Substitutions in an antibody Fv modelled against a Phd/YefM antitoxin

The target is a Phd/YefM family antitoxin from a type II toxin-antitoxin system of Microbacteriaceae, and the sequence used may be a single domain of it. The site comprises a helical surface and the loop that follows it toward the C-terminus.

Target: MSTATFTDLLRKPKDVLAHIDEGQVRITRRDGDDLVILRGHDLDTLELGVKLSSELLRAIGRNRGDVGAALRELFAWTSEFDEGELATYASEIERLVYSASELGTFERLLRAQHEWRETAAAYAMGARPAKPIDLTETSARVERP

Starting Fv: VH: QVQLVQSGAEVKKPGSSVKVSCKASGGSINDFAVSWVRQAPGQGLEWMGWIIPIYDAANYAQKFQGRVIITADESSNTAYMELNSLKSEDTAVYYCAKDALPSDGPPIFRGPNYFDIWGQGTMVTVSS VL: DIVLTQTPLSLPVSLGDQASISCRSSQSLLKEVPFTYLHWYLQKPGQSPKLLIYKVSNRASGVPDRFSGSGSGTDFTLKISRVEAEDLGVYFCSQSLSATVVTFGAGTKLELK

A model of the two together, with the target as the first chain:
Amino acid sequence: MSTATFTDLLRKPKDVLAHIDEGQVRITRRDGDDLVILRGHDLDTLELGVKLSSELLRAIGRNRGDVGAALRELFAWTSEFDEGELATYASEIERLVYSASELGTFERLLRAQHEWRETAAAYAMGARPAKPIDLTETSARVERP
Amino acid sequence: QVQLVQSGAEVKKPGSSVKVSCKASGGSINDFAVSWVRQAPGQGLEWMGWIIPIYDAANYAQKFQGRVIITADESSNTAYMELNSLKSEDTAVYYCAKDALPSDGPPIFRGPNYFDIWGQGTMVTVSS
Amino acid sequence: DIVLTQTPLSLPVSLGDQASISCRSSQSLLKEVPFTYLHWYLQKPGQSPKLLIYKVSNRASGVPDRFSGSGSGTDFTLKISRVEAEDLGVYFCSQSLSATVVTFGAGTKLELK
């Protein structure tokens, strides 16, 4: 974490703000609490990630640890998924929630959530995987949807 | 590394159909989504739809729903776009484009849809 | 449907100039996720479009660092720090927030004065 004074920010704004690419910058003040400057994208990611993780954990608790049931409770669009697809979604989200909580980074969790929602939207518009004609030709990929 | 090579220019009469091919090389067509984009003379780009060949799953822009059929053939490593009931305003260059898919993710949408590789384009002229 | 409005439609420049092209979306591209699926393409005369910038600010492979993208929400900008002859052509922005709809801006022609 880089640290600068408020005077440094006013006199050398480009030099102080250059450290934001490496993370956040702490700004010390003579007559107040420290301020922190970070990219808006990083703040938005954190806020959305905490919100999603909180919703997931509460729903998992209500469903006695059943992540698939929690996802069906939270997101009506999961009705587009069969049991195999739901199981894949649940496994990925559970792994990513734990990883995000441990690492303090939510980008992968939020991306996966968005991608599953968009897959459901595509299914609703008719863009679904075709049923396999021959399992030996498509079994590795078709088994997931 | 992947390359997309399209079929040659076509001249068609109004009311007829056209089927443009897009052959992939340097990779399997089953490993990525293919979009079709057209450009009328002197005009901008217009997305028509896409296919995910491994799943035989296609989606079409609303404007083209009912007139366009997008397919893929794994054995020839080729995607196709068929446009029916041609009109003079369908005169355009038709491009196929590779979607930049990540290796992981859900069956259909696996990330941002941007087109990192484009075919050379196929001029389709509809004249009466 | 998300409409992308590019300005200017034509941008006359001299070689070596800095150029700036705007793309404005009819809806925020940050609404539900922190990711912005806004991309830029260059189409040189007689050629297919070529990916230039993806996800606002990421340069595609082989794209010189004189190209930069920025923006968020509804307002996006492509900048060229020093225009070269090979940069002339039509620039398109594109959005892919939804897997089911891709739209393009009308294009900005970068041309010599």

Residues are numbered sequentially along each chain rather than by an antibody scheme. Initially, light-chain CDR-L1 and CDR-L3 meet the helical face around target H114 and E118, heavy-chain CDR-H3 lies across target W116, T119 and Y123, and CDR-H2 meets the loop at target P129 and A130. All structures and effects come from comparing computed models of the complex, and none has been measured. Each trial modifies the best design so far, called the parent, and is judged against it.

The first trial, heavy-chain D104K/P112L with light-chain E32Y/L97F, is predicted to be beneficial. Light-chain position 32 gives up a salt bridge with target R117, and the tyrosine finds no stable partner. Heavy-chain K104 and L112 replace residues without steady contacts, the lysine lying near the like-charged target R141 and the leucine grazing target E143. Light-chain F97, like the leucine, only brushes target H114 and E118. The clearest gain is elsewhere, a main-chain hydrogen bond between heavy-chain Y55 and target K131. No single substitution can be credited, and all four pass into the new parent.

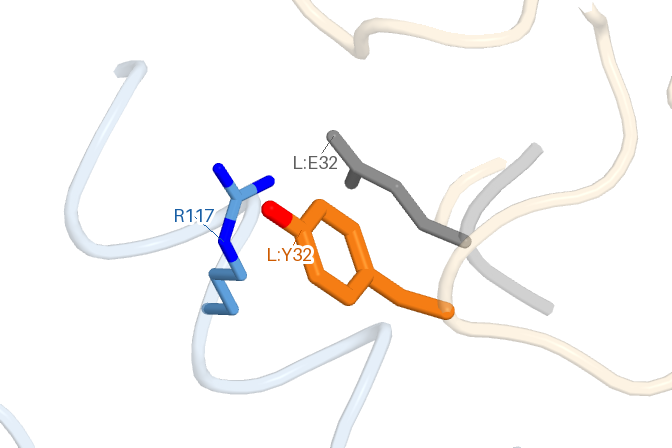
Light-chain E32Y beside target R117, with the old side chain in gray, the new in orange and target residues in blue. These views use one predicted model apiece and draw its polar contacts as dashes; the description keeps to bonds found in a majority of the models.

Heavy-chain I108Y is predicted to be strongly deleterious. The isoleucine rests against target Y123, P129 and I133. Tyrosine keeps Y123 and P129 and makes a backbone hydrogen bond to target T119, but loses I133. The pose shifts, and despite new contacts elsewhere, heavy-chain P106 also leaves target I133 and heavy-chain Y55 loses its bond to target K131. This hydrophobic patch probably suits a compact branched side chain better than a long ring with a polar tip.

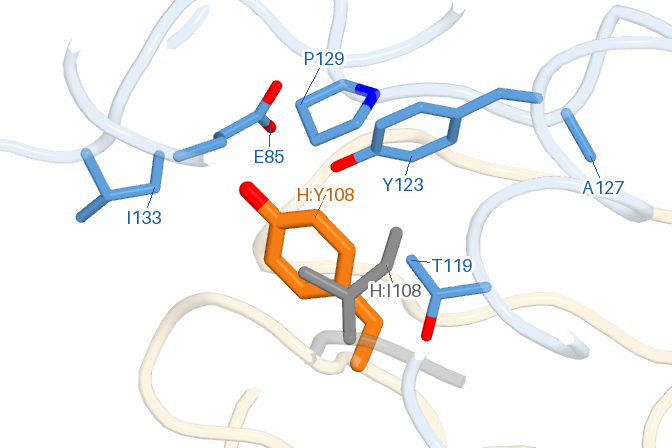
Heavy-chain I108Y among target E85, T119, Y123, A127, P129 and I133.

A deleterious effect is predicted for heavy-chain I54L/G105S with light-chain Y32M/P34F. Both heavy-chain positions lose faint contacts with the target loop, while light-chain M32 just reaches target H114. Light-chain P34 makes a backbone hydrogen bond to target H41 and lies against target T45 and L110, whereas phenylalanine contacts L110 and R111. The pose moves and CDR-H2 loses contacts with target A127 and K131, but the cost cannot be assigned to one substitution.

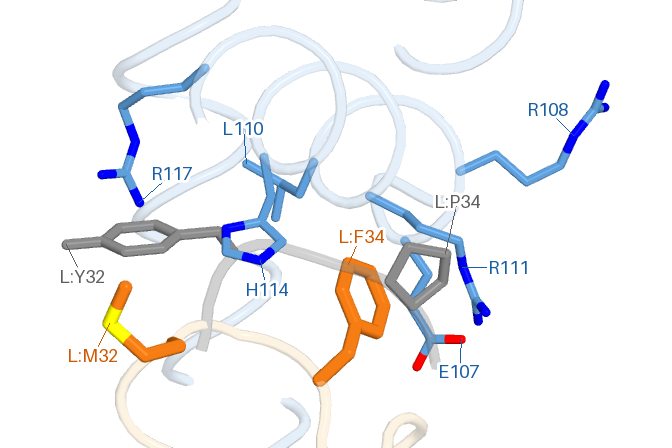
Light-chain P34F/Y32M near target E107, R108, L110, R111, H114 and R117, with the old binder superposed on the new pose.

Light-chain P34K is predicted to be neutral. Lysine gives up the proline's contacts with target H41, T45 and L110 and only skims target E107, and the salt bridge from heavy-chain R110 to target E115 disappears as well. These interactions therefore seem less important than the structure alone would suggest. The parent is retained.

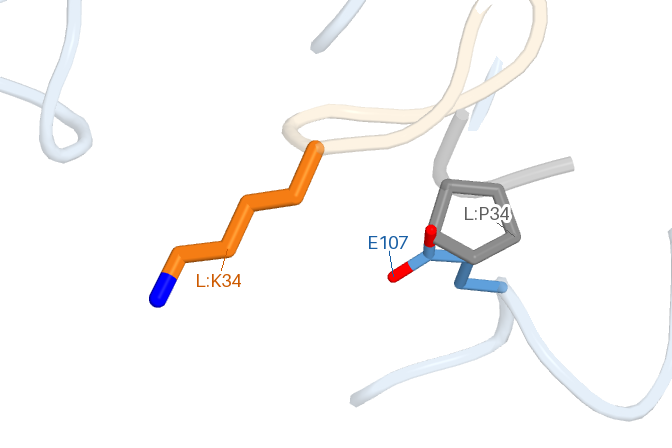
Light-chain P34K beside target E107, with the old binder superposed on the new pose.

Combining heavy-chain R110H with light-chain P34D/Y54R/F97T is predicted to be highly deleterious. Heavy-chain H110 trades the arginine's salt bridge with target E115 and contact with S139 for contact with target R141 and a hydrogen bond to R144. Light-chain D34 leaves the proline's partners and lies against target E107, a potentially repulsive pairing of acids. Light-chain R54 exchanges target P145 for a salt bridge with E143, and light-chain T97 remains marginal. The bond from heavy-chain Y55 to target K131 is lost. Charge mismatch may contribute, although no substitution is isolated here.

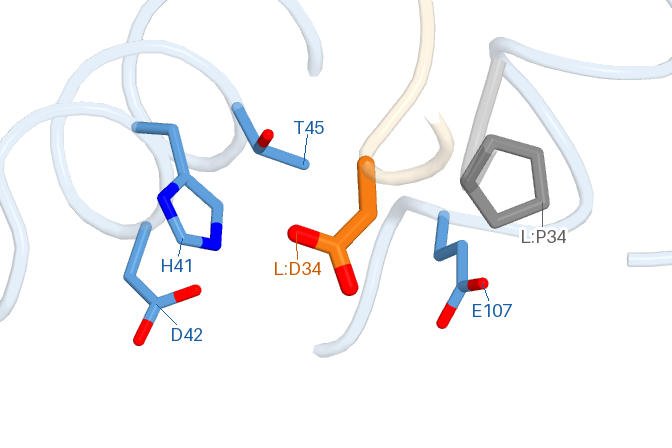
Light-chain P34D near target H41, D42, T45 and E107, with the old binder superposed on the new pose.

Heavy-chain L101M/P106T/I108F with light-chain P34A is predicted to be deleterious. Heavy-chain P106 sits among target T88, W116, I133 and L135, whereas threonine only grazes I133 and L135. Heavy-chain F108 keeps target Y123 and P129 and adds T119 and A122, but loses I133. Heavy-chain M101 loses target E143, and light-chain A34 contacts target E107 in place of the proline's partners. As with tyrosine, a ring at heavy-chain position 108 accompanies a shifted pose, which suggests a poor fit without establishing the cause.

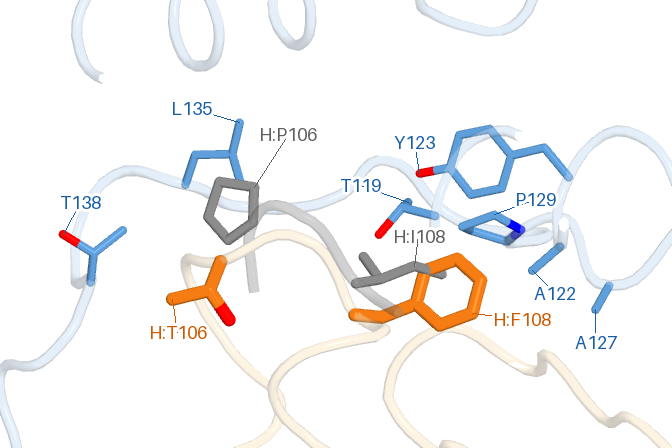
Heavy-chain I108F/P106T among target T119, A122, Y123, A127, P129, L135 and T138.

For heavy-chain P106L, the prediction is neutral. Leucine preserves contact with target T88, W116 and I133 and exchanges L135 for E85, so another nonpolar side chain can apparently fill this space. The bond from heavy-chain Y55 to target K131 is lost here too, indicating that its loss need not be costly. The substitution is not kept.

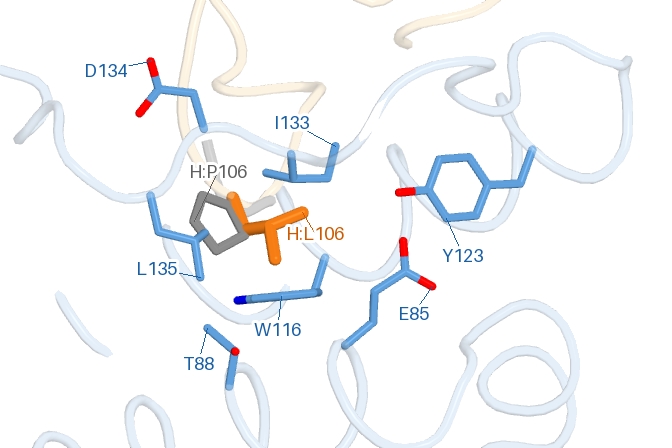
Heavy-chain P106L among target E85, T88, W116, Y123, I133, D134 and L135.

Heavy-chain Y114A is predicted to be beneficial. Neither tyrosine nor alanine at this CDR-H3 position has a steady contact with the target. The gains appear in the other chain, where light-chain Y32 now lies against target H114 and hydrogen-bonds to it, and light-chain T100 reaches target A121. Removing the bulky ring may let the neighbouring loops settle differently, though this indirect effect is an inference. The variant becomes the parent.

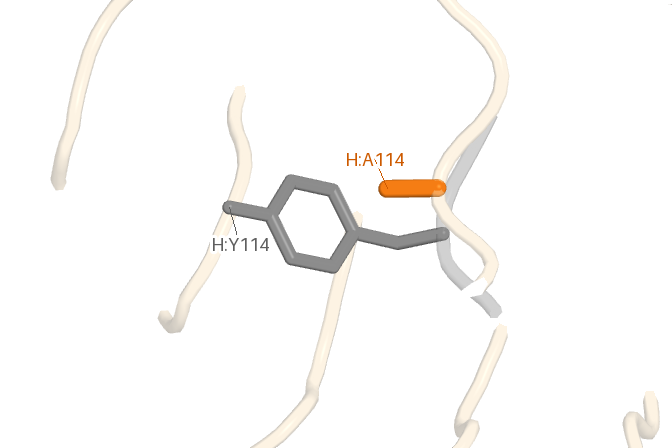
Heavy-chain Y114A, with no target residue close enough to be drawn.

A large deleterious effect is predicted for heavy-chain Y55M. The tyrosine lies against target P129 and I133 and forms main-chain hydrogen bonds with A130 and K131. Methionine retains all but the bond to K131. Elsewhere, CDR-H3 gains contacts with target E118 and T119, while heavy-chain N59, P106 and I108 lose target A127, T88 and I133, respectively. The modest local change does not fully explain the penalty, but a rigid, flat ring may support the target loop better than a flexible chain.

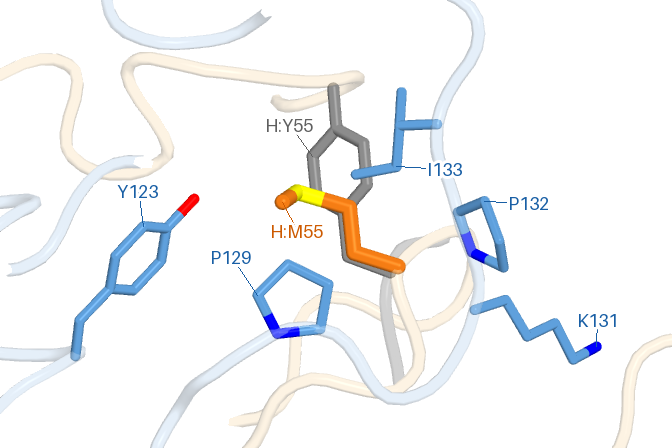
Heavy-chain Y55M beside target Y123, P129, K131, P132 and I133.

Heavy-chain A100N with light-chain Y32E/F97L/A99F is predicted to be deleterious. Light-chain E32 loses the tyrosine's hydrogen bond to target H114 and only brushes L48 and R117, without recovering the original salt bridge. Light-chain L97 keeps a backbone hydrogen bond to target H114 but lacks the phenylalanine's packing there. Light-chain F99 adds target H114 and E115 to the alanine's contact with E118, while heavy-chain N100 loses slight contacts with target R144 and P145. CDR-H2 also loosens from target A130 and K131. The result is consistent with a preference for aromatics at light-chain positions 32 and 97, although neither is tested alone.

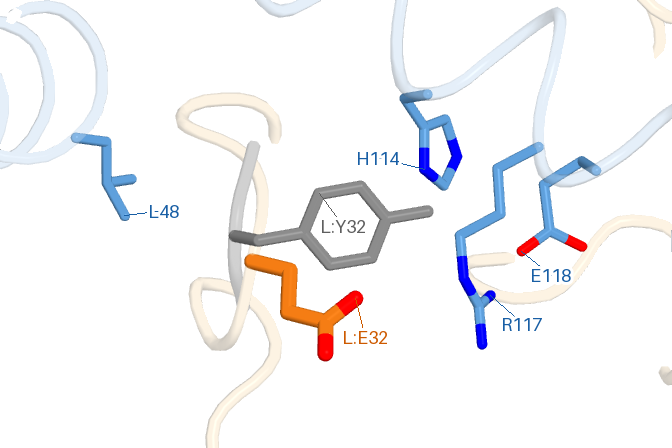
Light-chain Y32E near target L48, H114, R117 and E118.

Light-chain T100S is also predicted to be deleterious. Threonine contacts target A121, A122 and M125, but serine, lacking the methyl group, keeps only M125. The hydrogen bonds from light-chain Y32 and F97 to target H114 are lost too, suggesting that the fit at this small nonpolar patch helps position the light chain.

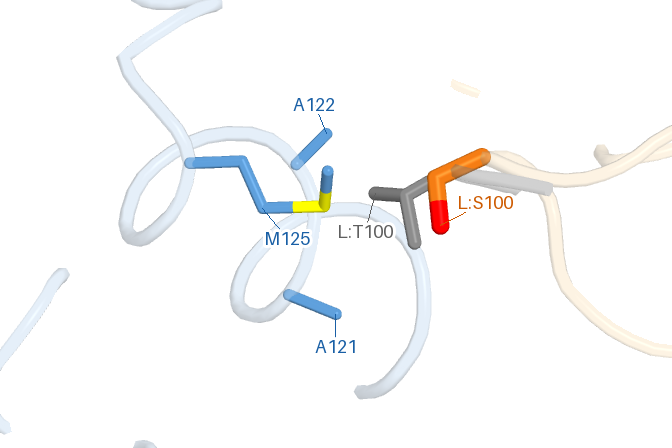
Light-chain T100S beside target A121, A122 and M125.

The prediction for light-chain T100Q is likewise deleterious. Glutamine keeps the threonine's partners and adds a hydrogen bond to the backbone of target E118. However, the same bonds to target H114 disappear, and light-chain K31 approaches the like-charged target R117. Since a smaller and a longer side chain both fare worse, the compact, branched shape of threonine is probably what matters.

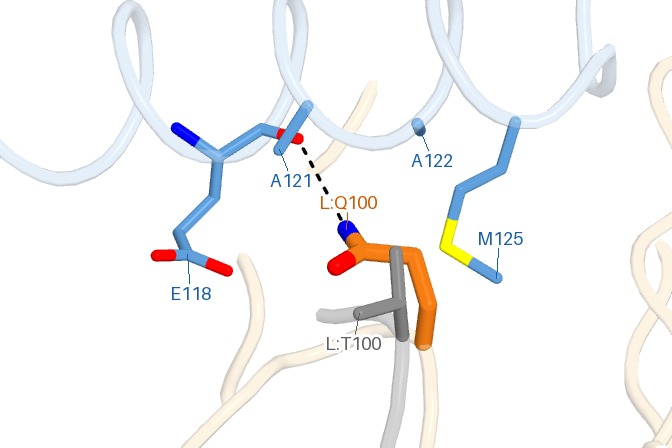
Light-chain T100Q beside target E118, A121, A122 and M125.

Heavy-chain L101M, on its own, is predicted to be neutral. Leucine has only glancing contacts with target V142 to P145, and methionine keeps one with E143. This edge of the interface seems to contribute little, and the parent stands.

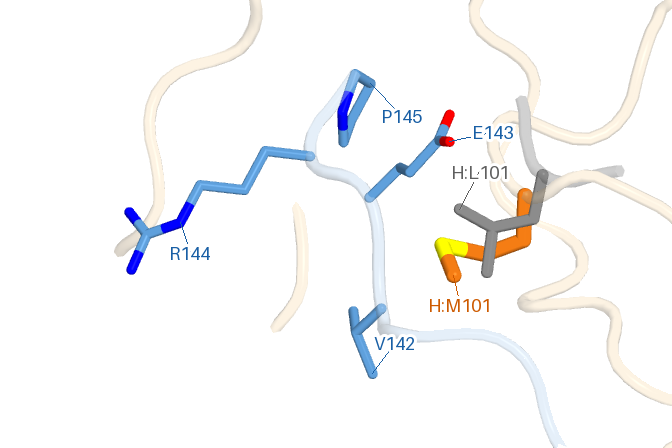
Heavy-chain L101M near target V142, E143, R144 and P145.

A neutral effect is predicted for light-chain S61N. The serine grazes target P145 and asparagine has no stable contact, so little appears to be lost. The substitution is not carried forward.

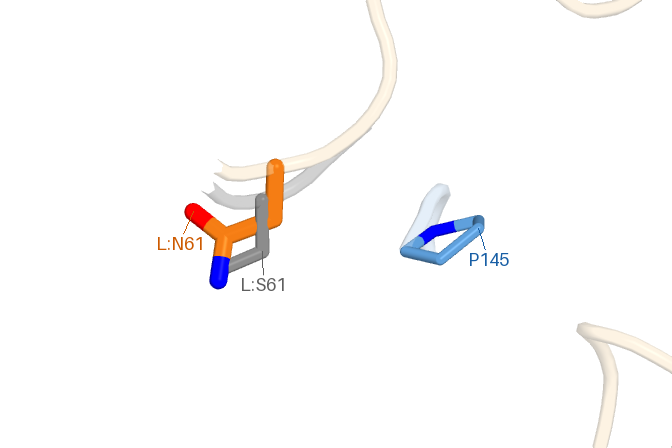
Light-chain S61N near target P145.

The best design overall carries heavy-chain D104K/P112L/Y114A and light-chain E32Y/L97F. It is predicted to be far better than the starting Fv, and its interface is modelled with confidence. In this model, heavy-chain K104 forms a salt bridge with target E137.

Final Fv: VH: QVQLVQSGAEVKKPGSSVKVSCKASGGSINDFAVSWVRQAPGQGLEWMGWIIPIYDAANYAQKFQGRVIITADESSNTAYMELNSLKSEDTAVYYCAKDALPSKGPPIFRGLNAFDIWGQGTMVTVSS VL: DIVLTQTPLSLPVSLGDQASISCRSSQSLLKYVPFTYLHWYLQKPGQSPKLLIYKVSNRASGVPDRFSGSGSGTDFTLKISRVEAEDLGVYFCSQSFSATVVTFGAGTKLELK

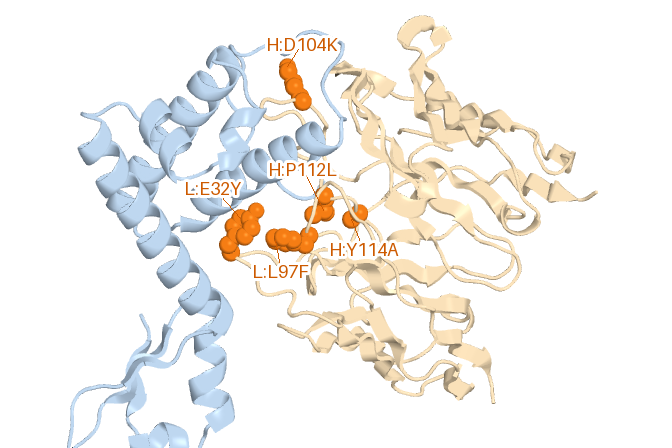
The whole final complex, with the target in pale blue, the binder in pale orange and side chains that differ from the start as orange spheres.

The predictions favor a binder that holds both the helical face and the following loop. Against target Y123, P129 and I133, they favor tyrosine at heavy-chain position 55 and isoleucine at heavy-chain position 108, with nonpolar proline or leucine at heavy-chain position 106 beside target W116. On the helix, they favor threonine at light-chain position 100 against target A121, A122 and M125 and, less certainly, aromatics at light-chain positions 32 and 97 around target H114. Away from direct contact, alanine is preferred to tyrosine at heavy-chain position 114, while light-chain positions 34 and 61 and heavy-chain position 101 tolerate some change. The changes to avoid are a ring at heavy-chain position 108, methionine in place of heavy-chain Y55, and shortening or lengthening light-chain T100, even where the substitution adds a hydrogen bond.